# Fitting a helical minibinder to FlgN

How do you hold on to a surface where oily and charged side chains sit shoulder to shoulder? That is the problem posed by the flagellar biosynthesis protein FlgN, here from an unclassified member of the Eubacteriales. Its helices present leucines, isoleucines and methionines among glutamates, lysines and arginines, and a partner has to cover the first kind without stranding the second.

Here is the target: MNDIIELKNLLSSMNKILSKLLEVENEKTAVLEKGSVEVLNTLINAEQALIMECSAAEKQRTKLCNRLEVQSVTELFEKIPEAENNIRPVYIDMFNIIKKIKKISGLNMKLLDTRLKIVKFMTSQLGVSEENQTYSKKAQIIN

And here is our starting binder, 77 residues long: MSIKEENEREFKAAVREAAEEVKRANEGASPETRRRNERRFRINVPLLREIYFPLYYRRQDALRSRLFRRILGEDDD

Predicted starting complex, target first:
């Protein structure tokens, strides 16, 4: 029982971090369309910290699941059916938050690709001199 | 090394390389030519950030995707 409550609290903590990740992904959309790279870097740096925090929490979840002698939430419900009422709701919430992040991230990746194409076009039109060909070469290499 | 540190290292190295190119181009150059070269450098450095930002973005996207696969139990050992 105490380990199941600990798992529930850990998953709830992870959901808070994931909700902040979702907020950052939503903010990226407008900035990718109209914002500066400096603002984008601020958002990416903030998200990196959240990813690291979530990764640390995931490692703790793995340790807890190992202590419960299960490899997955599905196995947990098979071995300890009475855990389902405490864990399933928070796990479903986690799945739904991740699904939303993936949807927005897919859109944002398309916006990033469009932005990069514009930058590559602009660098080709500026006619970088032979003395400054480093900029042109790096622009052409980065896909 | 983190993807943030790796990306900043690569960007800073590119900026240093561009600065050395300007230094070499300015050796013995007229004041007018020096001003032109320095103006180009100021214009081009933001473009370098625009070029290196997608690399950082994609590296982070890959890390986030791996984390999500681990969370959902889809990760291969």
């Amino acid at each position: 029982m105490n380990d199941i409550i600990e798992l529930k609290n850990l998953l709830s903590s992870m959901n808070k971090i994931l909700s902040k990740l979702l907020e950052v992904e939503n903010e990226k959309t407008a900035v990718l369309e109209k914002g500066s790279v400096e603002v984008l870097n601020t958002l990416i740096n903030a998200e990196q910290a959240l990813i690291m925090e979530c990764s640390a929490a995931e490692k703790q979840r793995t340790k807890l699941c190992n202590r419960l002698e299960v490899q997955s939430v599905t196995e947990l419900f098979e071995k300890i059916p009475e855990a389902e009422n405490n864990i399933r709701p928070v796990y479903i919430d986690m799945f739904n938050i991740i699904k939303k992040i993936k949807k927005i991230s897919g859109l944002n990746m398309k916006l990033l690709d469009t932005r990069l194409k514009i930058v590559k076009f602009m660098t080709s039109q500026l006619g970088v001199s032979e003395e400054n060909q480093t900029y042109s070469k790096k622009a052409q290499i980065i896909n | 090394m983190s993807i943030k540190e790796e990306n900043e290292r690569e960007f800073k190295a590119a900026v240093r390389e561009a600065a050395e190119e300007v230094k070499r181009a300015n050796e013995g150059a007229s004041p007018e030519t020096r001003r032109r070269n320095e103006r180009r450098f100021r214009i081009n450095v933001p473009l370098l950030r625009e070029i290196y930002f997608p690399l950082y973005y994609r590296r982070q996207d890959a890390l986030r995707s791996r984390l999500f696969r681990r969370i959902l139990g889809e990760d291969d050992d």

The binder has two helices and lays the second along FlgN. Each variant makes a swap or two in the running best and is compared with it. All the structures and binding outcomes you will meet are computational estimates, and none has been measured.

## The first helix and the target's tail

We begin with E6Q, in the binder's first helix, where the glutamate has no steady contact with FlgN. The swap is predicted to be beneficial. The glutamine has no steady partner either, so the contacts do not explain the gain. We carry Q6 forward.

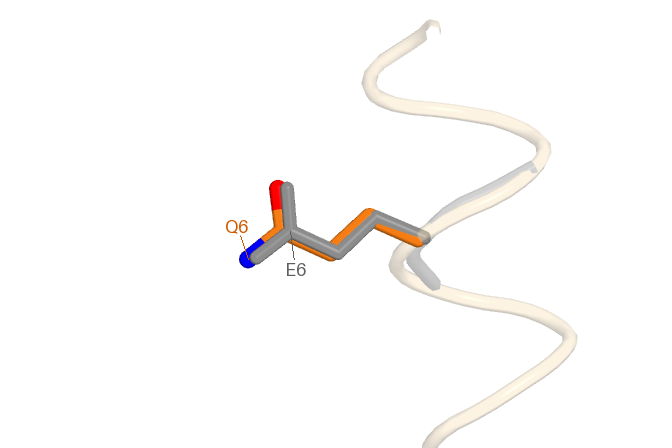
E6Q, with the old side chain in gray and the new in orange; target residues are blue in these close-ups, though none is near enough to appear here. In every panel, a dashed line is a polar contact in that particular model; only those that persist from model to model count as bonds in the text.

Now take Y52V, in the second helix, where the tyrosine rests against K138 in the target's C-terminal tail. This variant scores below the running best. The valine meets the target's Y135 instead, and neighboring binder residues lose contacts with the tail. Perhaps a short, branched side chain supports this arrangement of the tail less well than a broad ring.

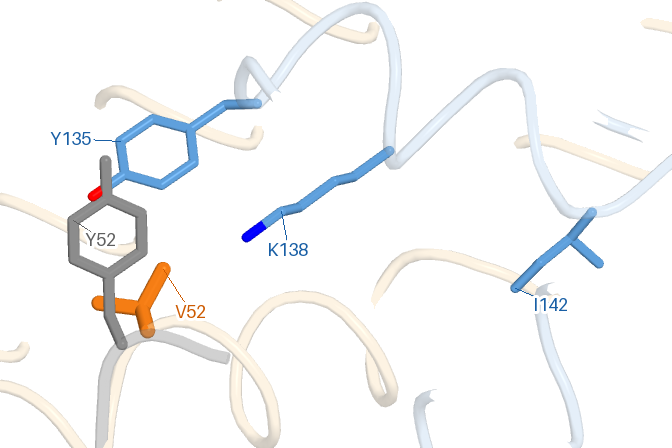
Y52V beside target residues Y135, K138 and I142.

## Along the second helix

Next come two swaps together, R58L and I71M. The binder's R58 forms a salt bridge with the target's D113 and leans on M109, while I71 sits among the target's M14, E58, M94 and I98. The pair is predicted to bind far more weakly.

The whole binder shifts, bringing L58 against the target's K28, L40, I44 and L112, and M71 against M14, L18, C54, E58 and M94. Losing the salt bridge could loosen the helix's register, and so could reshaping the side chain at 71. We cannot separate the two.

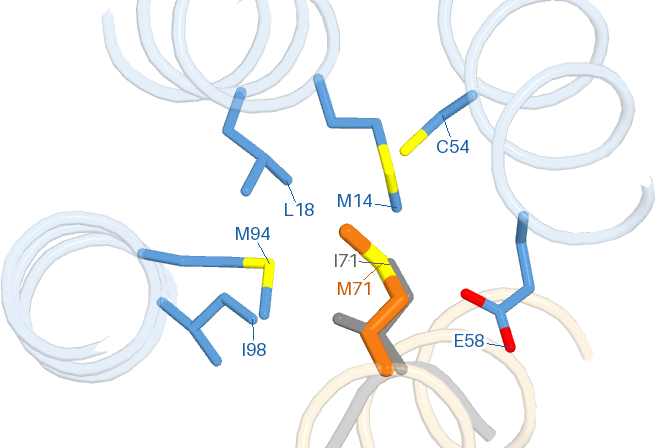
I71M among target residues M14, L18, C54, E58, M94 and I98.

V45A trims a binder valine that only grazes the target's Y135. The prediction is weaker binding. Alanine makes no steady contact, and a few contacts elsewhere disappear, including that of the binder's I51 with the target's I142. The valine may help position its neighbors, though its own light touch explains little.

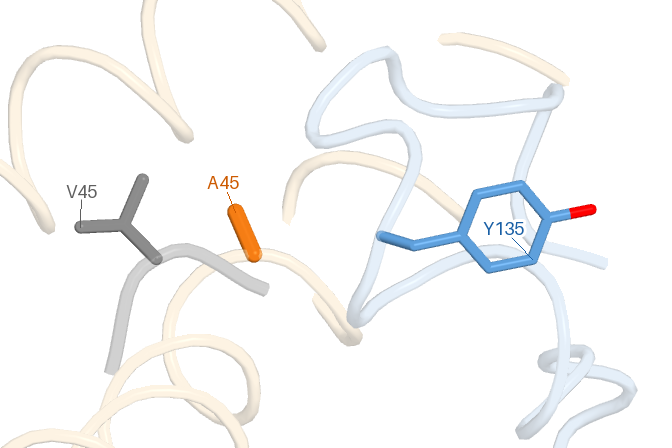
V45A near the target's Y135.

What about E50Y? This binder glutamate lies against the target's V37 and V119 and pairs with R115. The variant scores below the running best. Tyrosine keeps both valine contacts but gives up the salt bridge, which suggests that the charge does something a ring cannot.

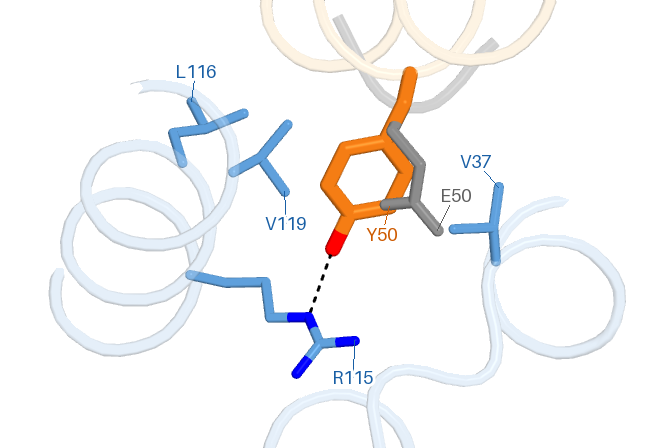
E50Y with target residues V37, R115, L116 and V119.

The same glutamate changes in the pair R40H and E50W, along with a binder arginine that forms a salt bridge to the target's E131. Together they are predicted to be deleterious. H40 settles on the target's L126, while W50 spreads over G35, V37, R115 and V119 and hydrogen-bonds to the G35 backbone. Both salt bridges are gone. That fits the tyrosine result, although either swap could be contributing.

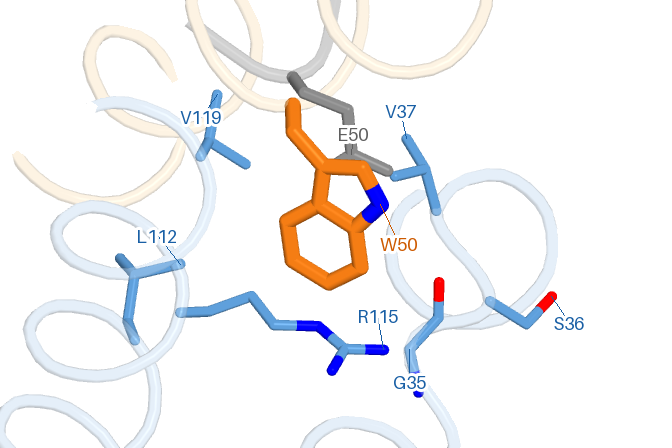
E50W with target residues G35, V37, R115 and V119.

## The hydrophobic patches and their neighbors

I71N changes the binder isoleucine that nestles among the target's M14, E58, M94 and I98. This variant scores far below the running best, and no reliable bound arrangement emerges. Asparagine is close to isoleucine in size, but its amide wants hydrogen bonds that methionine and isoleucine side chains are ill equipped to supply. The likely cost is burying a polar group in an oily pocket.

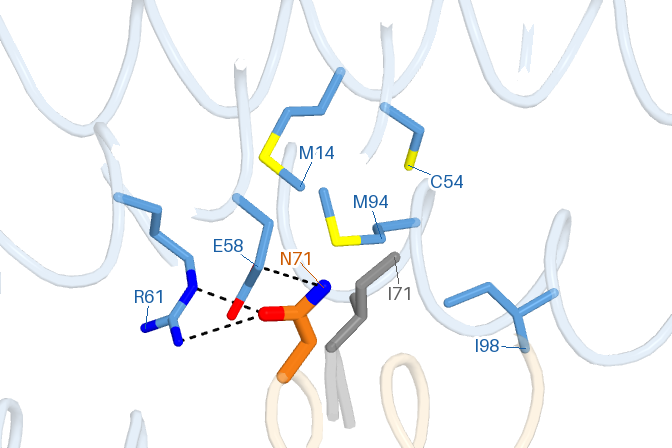
I71N with target residues M14, C54, E58, R61, M94 and I98.

F53Y and F68Y each add a hydroxyl to a binder ring. F53 covers the target's V37, L40, N41, I44 and L112, and F68 lies among L18, I98, I101 and K102. The predicted effect is strongly deleterious, and again the binder cannot be placed with confidence. A hydroxyl may be crowded or left without a partner in one of these patches, but we cannot say which.

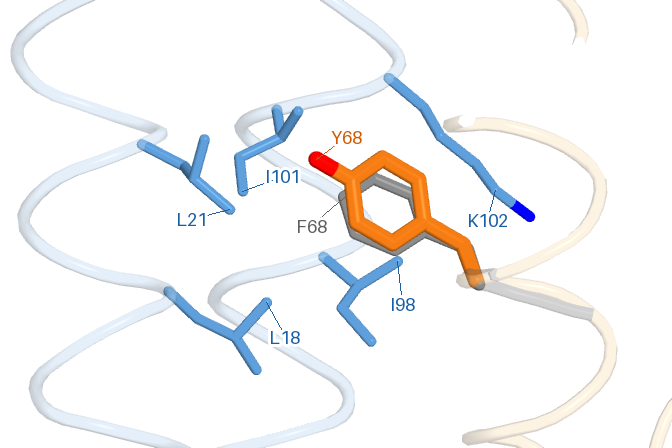
F68Y with target residues L18, L21, I98, I101 and K102.

Moving outward, we have K4H and N44V. The binder's K4 touches the target's N45, and the binder's N44 touches Y135. This pair is predicted to bind more weakly. Both contacts survive and H4 also reaches the target's N41, while the binder's Q60 loses its hydrogen bond to the target's Q48. That loss may matter, as may valine's modest liking for helices, but neither swap is tested alone.

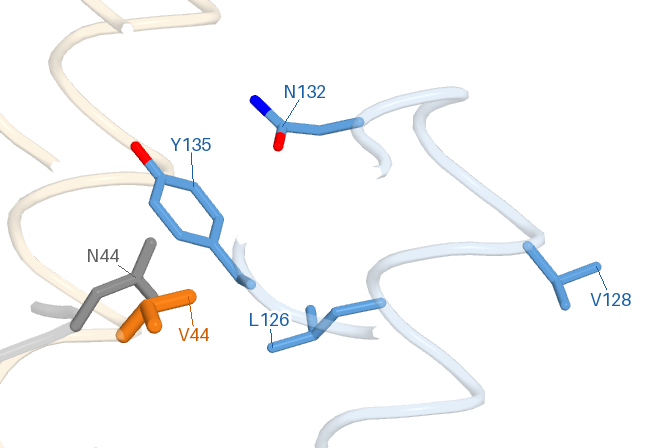
N44V with target residues L126, V128, N132 and Y135.

## Facing the target's L112 and L116

P54L replaces a proline in the middle of the binder's second helix, where it contacts the target's L112, L116 and I142. The variant is predicted to bind more tightly.

Leucine keeps L112 and L116 and adds R115. Further along, the binder's R40 and I43 now meet the target's L126, and the binder's L47 meets V119. Why might that help? Proline lacks the backbone hydrogen that a helix uses for bonding, so leucine probably regularizes the helix while offering more nonpolar surface. The running best now carries Q6 and L54.

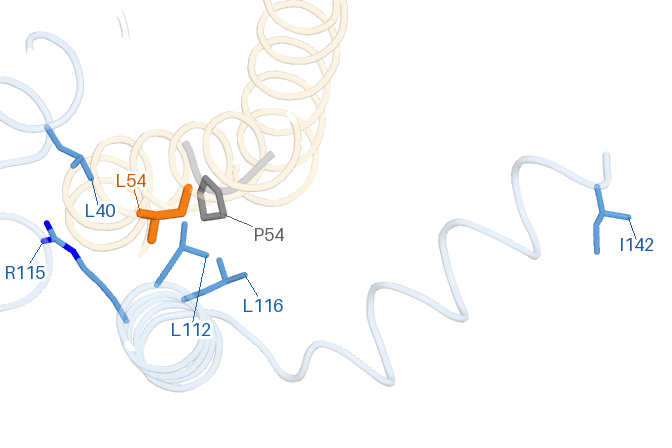
P54L with target residues L40, L112, R115, L116 and I142.

Next door, L55F enlarges a binder leucine that just brushes the target's L116. The swap is predicted to be neutral. The ring does reach L116 and K120, but extra contact at the rim apparently buys little, and we keep the leucine.

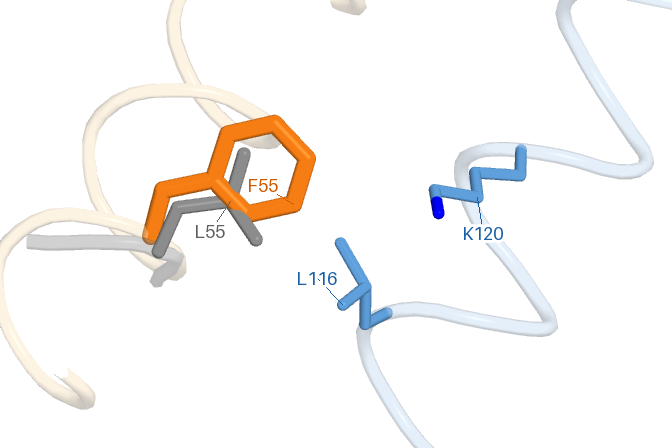
L55F beside target residues L116 and K120.

With I51H, we change a binder isoleucine lying on the target's L116, V119 and K120. It scores about level with the running best. Histidine holds L116 and K120 and lets go of V119. The position may be open enough to water to accept a polar ring, but the swap is not retained.

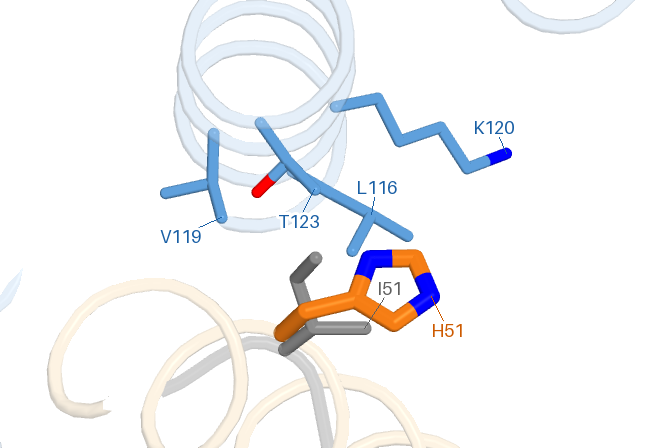
I51H with target residues L116, V119, K120 and T123.

Now consider E17A with L54P. The binder's E17 has no steady target contact, and L54 sits on the target's L112, R115 and L116. Binding is predicted to be much weaker. A17 makes no steady contact, the proline drops R115, and the binder's R40 and I51 lose their hold on the target's L126, L116 and K120. Given the earlier single swap at 54, proline is the likely main cause, though E17A may add to it.

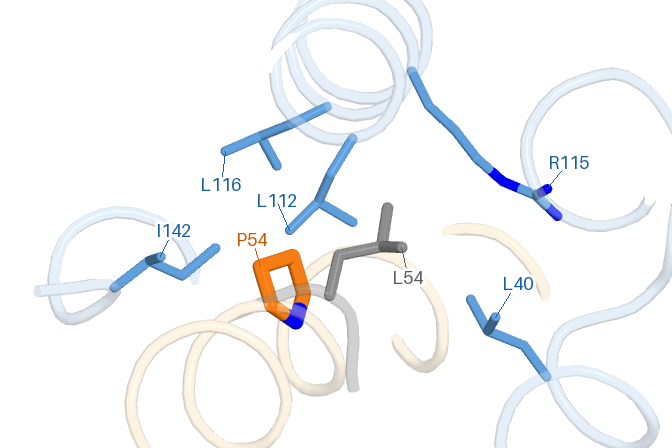
L54P with target residues L40, L112, R115, L116 and I142.

N44Q lengthens a binder asparagine that now rests on the target's L126. The predicted binding is essentially unchanged. Glutamine touches T123 as well, but the binder's L47 loses that same residue, so this may be an even trade. N44 stays.

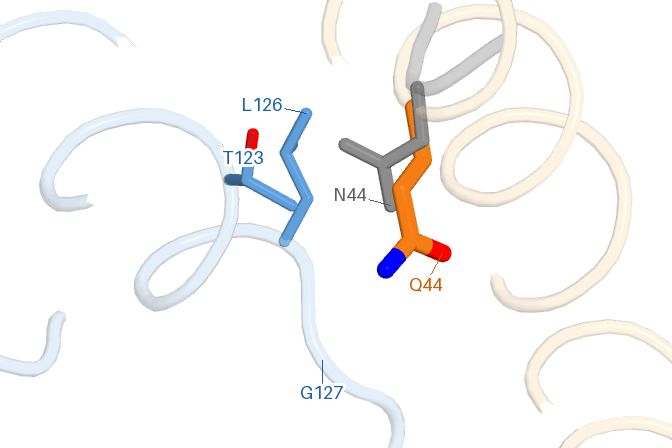
N44Q with target residues T123, L126 and G127.

## Around the target's I44 and the interface rim

L55I and Y57L arrive together. The binder's L55 has only its glancing contact with the target's L116. Y57 is much busier, hydrogen-bonding to the target's K28 and packing against K28, L32, L40, I44, M109 and L112. The pair scores above the running best.

I55 has no steady contact, and L57 keeps just K28, I44 and L112, while the binder's Q60 gains packing on the target's I44. A compact leucine may let the helix seat more comfortably, although the credit belongs to the pair. Notice that a longer set of contacts need not mean a better prediction. We carry both swaps forward.

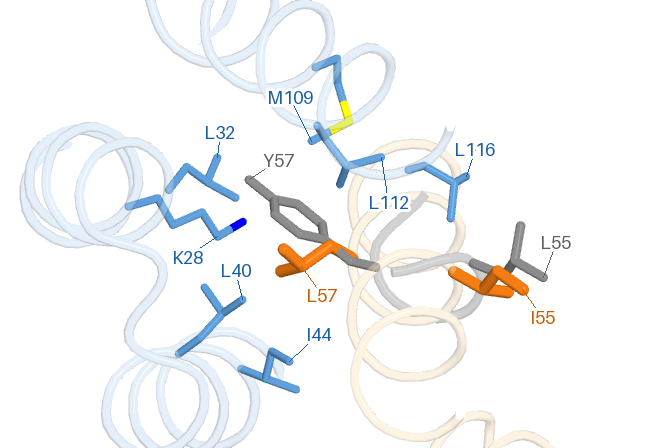
Y57L and L55I with target residues K28, L32, L40, I44, M109, L112 and L116.

Then we have E21R with Y52A. The binder's E21 barely reaches the target's V128, and Y52 by now has no steady partner. The combination is predicted to be neutral and is set aside. R21 likewise skims V128, and A52 makes no steady contact. Shrinking residue 52 was costly with valine, when the tyrosine still touched the tail, so its value may depend on the surrounding design.

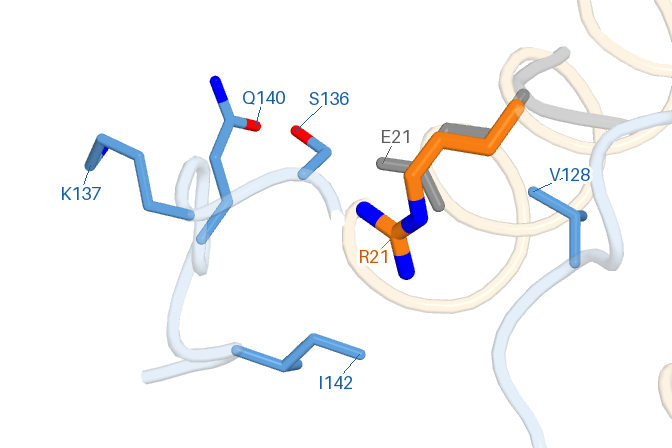
E21R with target residues V128, S136, K137, Q140 and I142.

F53L changes the binder ring that now lies on the target's V37, N41 and I44. This variant scores about the same as the running best. Leucine retains V37 and I44, suggesting that nonpolar cover is enough here without an aromatic ring. We keep F53.

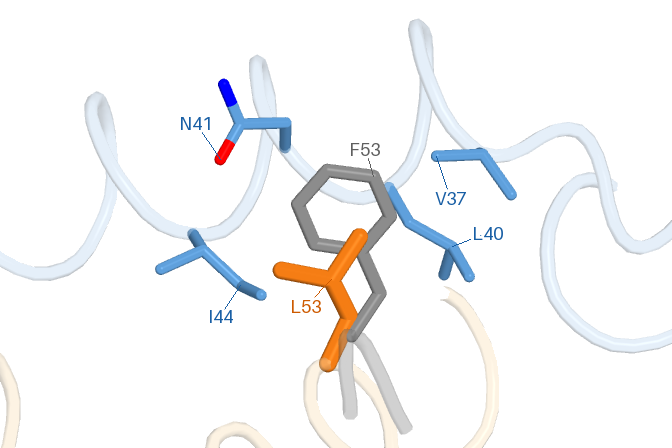
F53L with target residues V37, L40, N41 and I44.

L67A shortens a binder leucine that spans the target's C54, S55 and E58. The prediction shows little change. Alanine keeps only a faint touch on S55, so this fairly polar stretch seems to gain little from being covered. The running best stands.

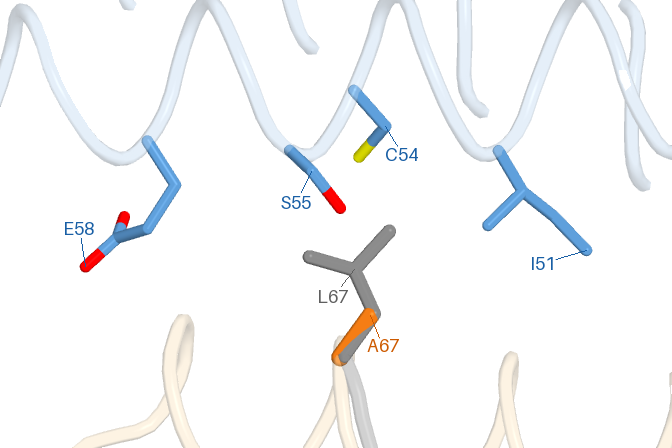
L67A with target residues I51, C54, S55 and E58.

## The whole interface

The best design overall carries E6Q, P54L, L55I and Y57L. It is predicted to bind far more tightly than the start, with a confidently modelled interface.

Its sequence is: MSIKEQNEREFKAAVREAAEEVKRANEGASPETRRRNERRFRINVPLLREIYFLIYLRRQDALRSRLFRRILGEDDD

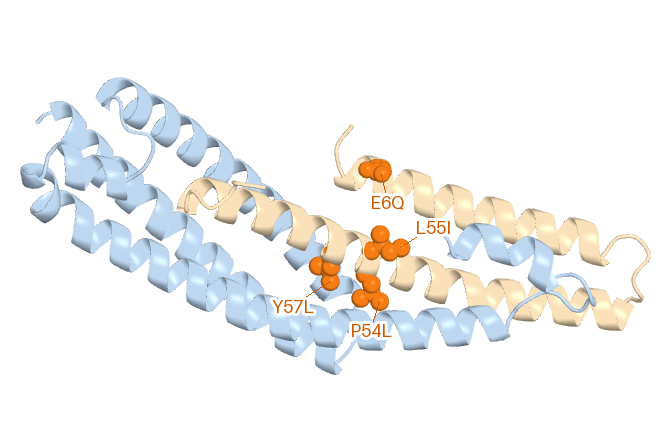
The whole final complex, with the target pale blue, the binder pale orange and the side chains that differ from the start as orange spheres.

So what does FlgN want? The predictions favor a long, proline-free helix with nonpolar side chains at its core contacts. At binder position 54, that means leucine against the target's L112 and L116. At 71 it means isoleucine among the target's M14, M94 and I98, with F68 alongside on L18, I98 and I101. Around the target's I44, phenylalanine or leucine serves at 53, and leucine at 57 is favored in company with I55.

They also favor keeping the charged partners at the edges, most clearly the binder's E50 with the target's R115 and, less certainly, the binder's R58 with D113. The binder's R64 pairs with the target's E25 and E47 in the model but is never varied. Binder positions 51, 55 and 67 look tolerant of the swaps tried.

The things to avoid, on these predictions, are proline at 54, a polar amide at 71, an aromatic ring in place of the charge at 50, and tyrosines at both 53 and 68.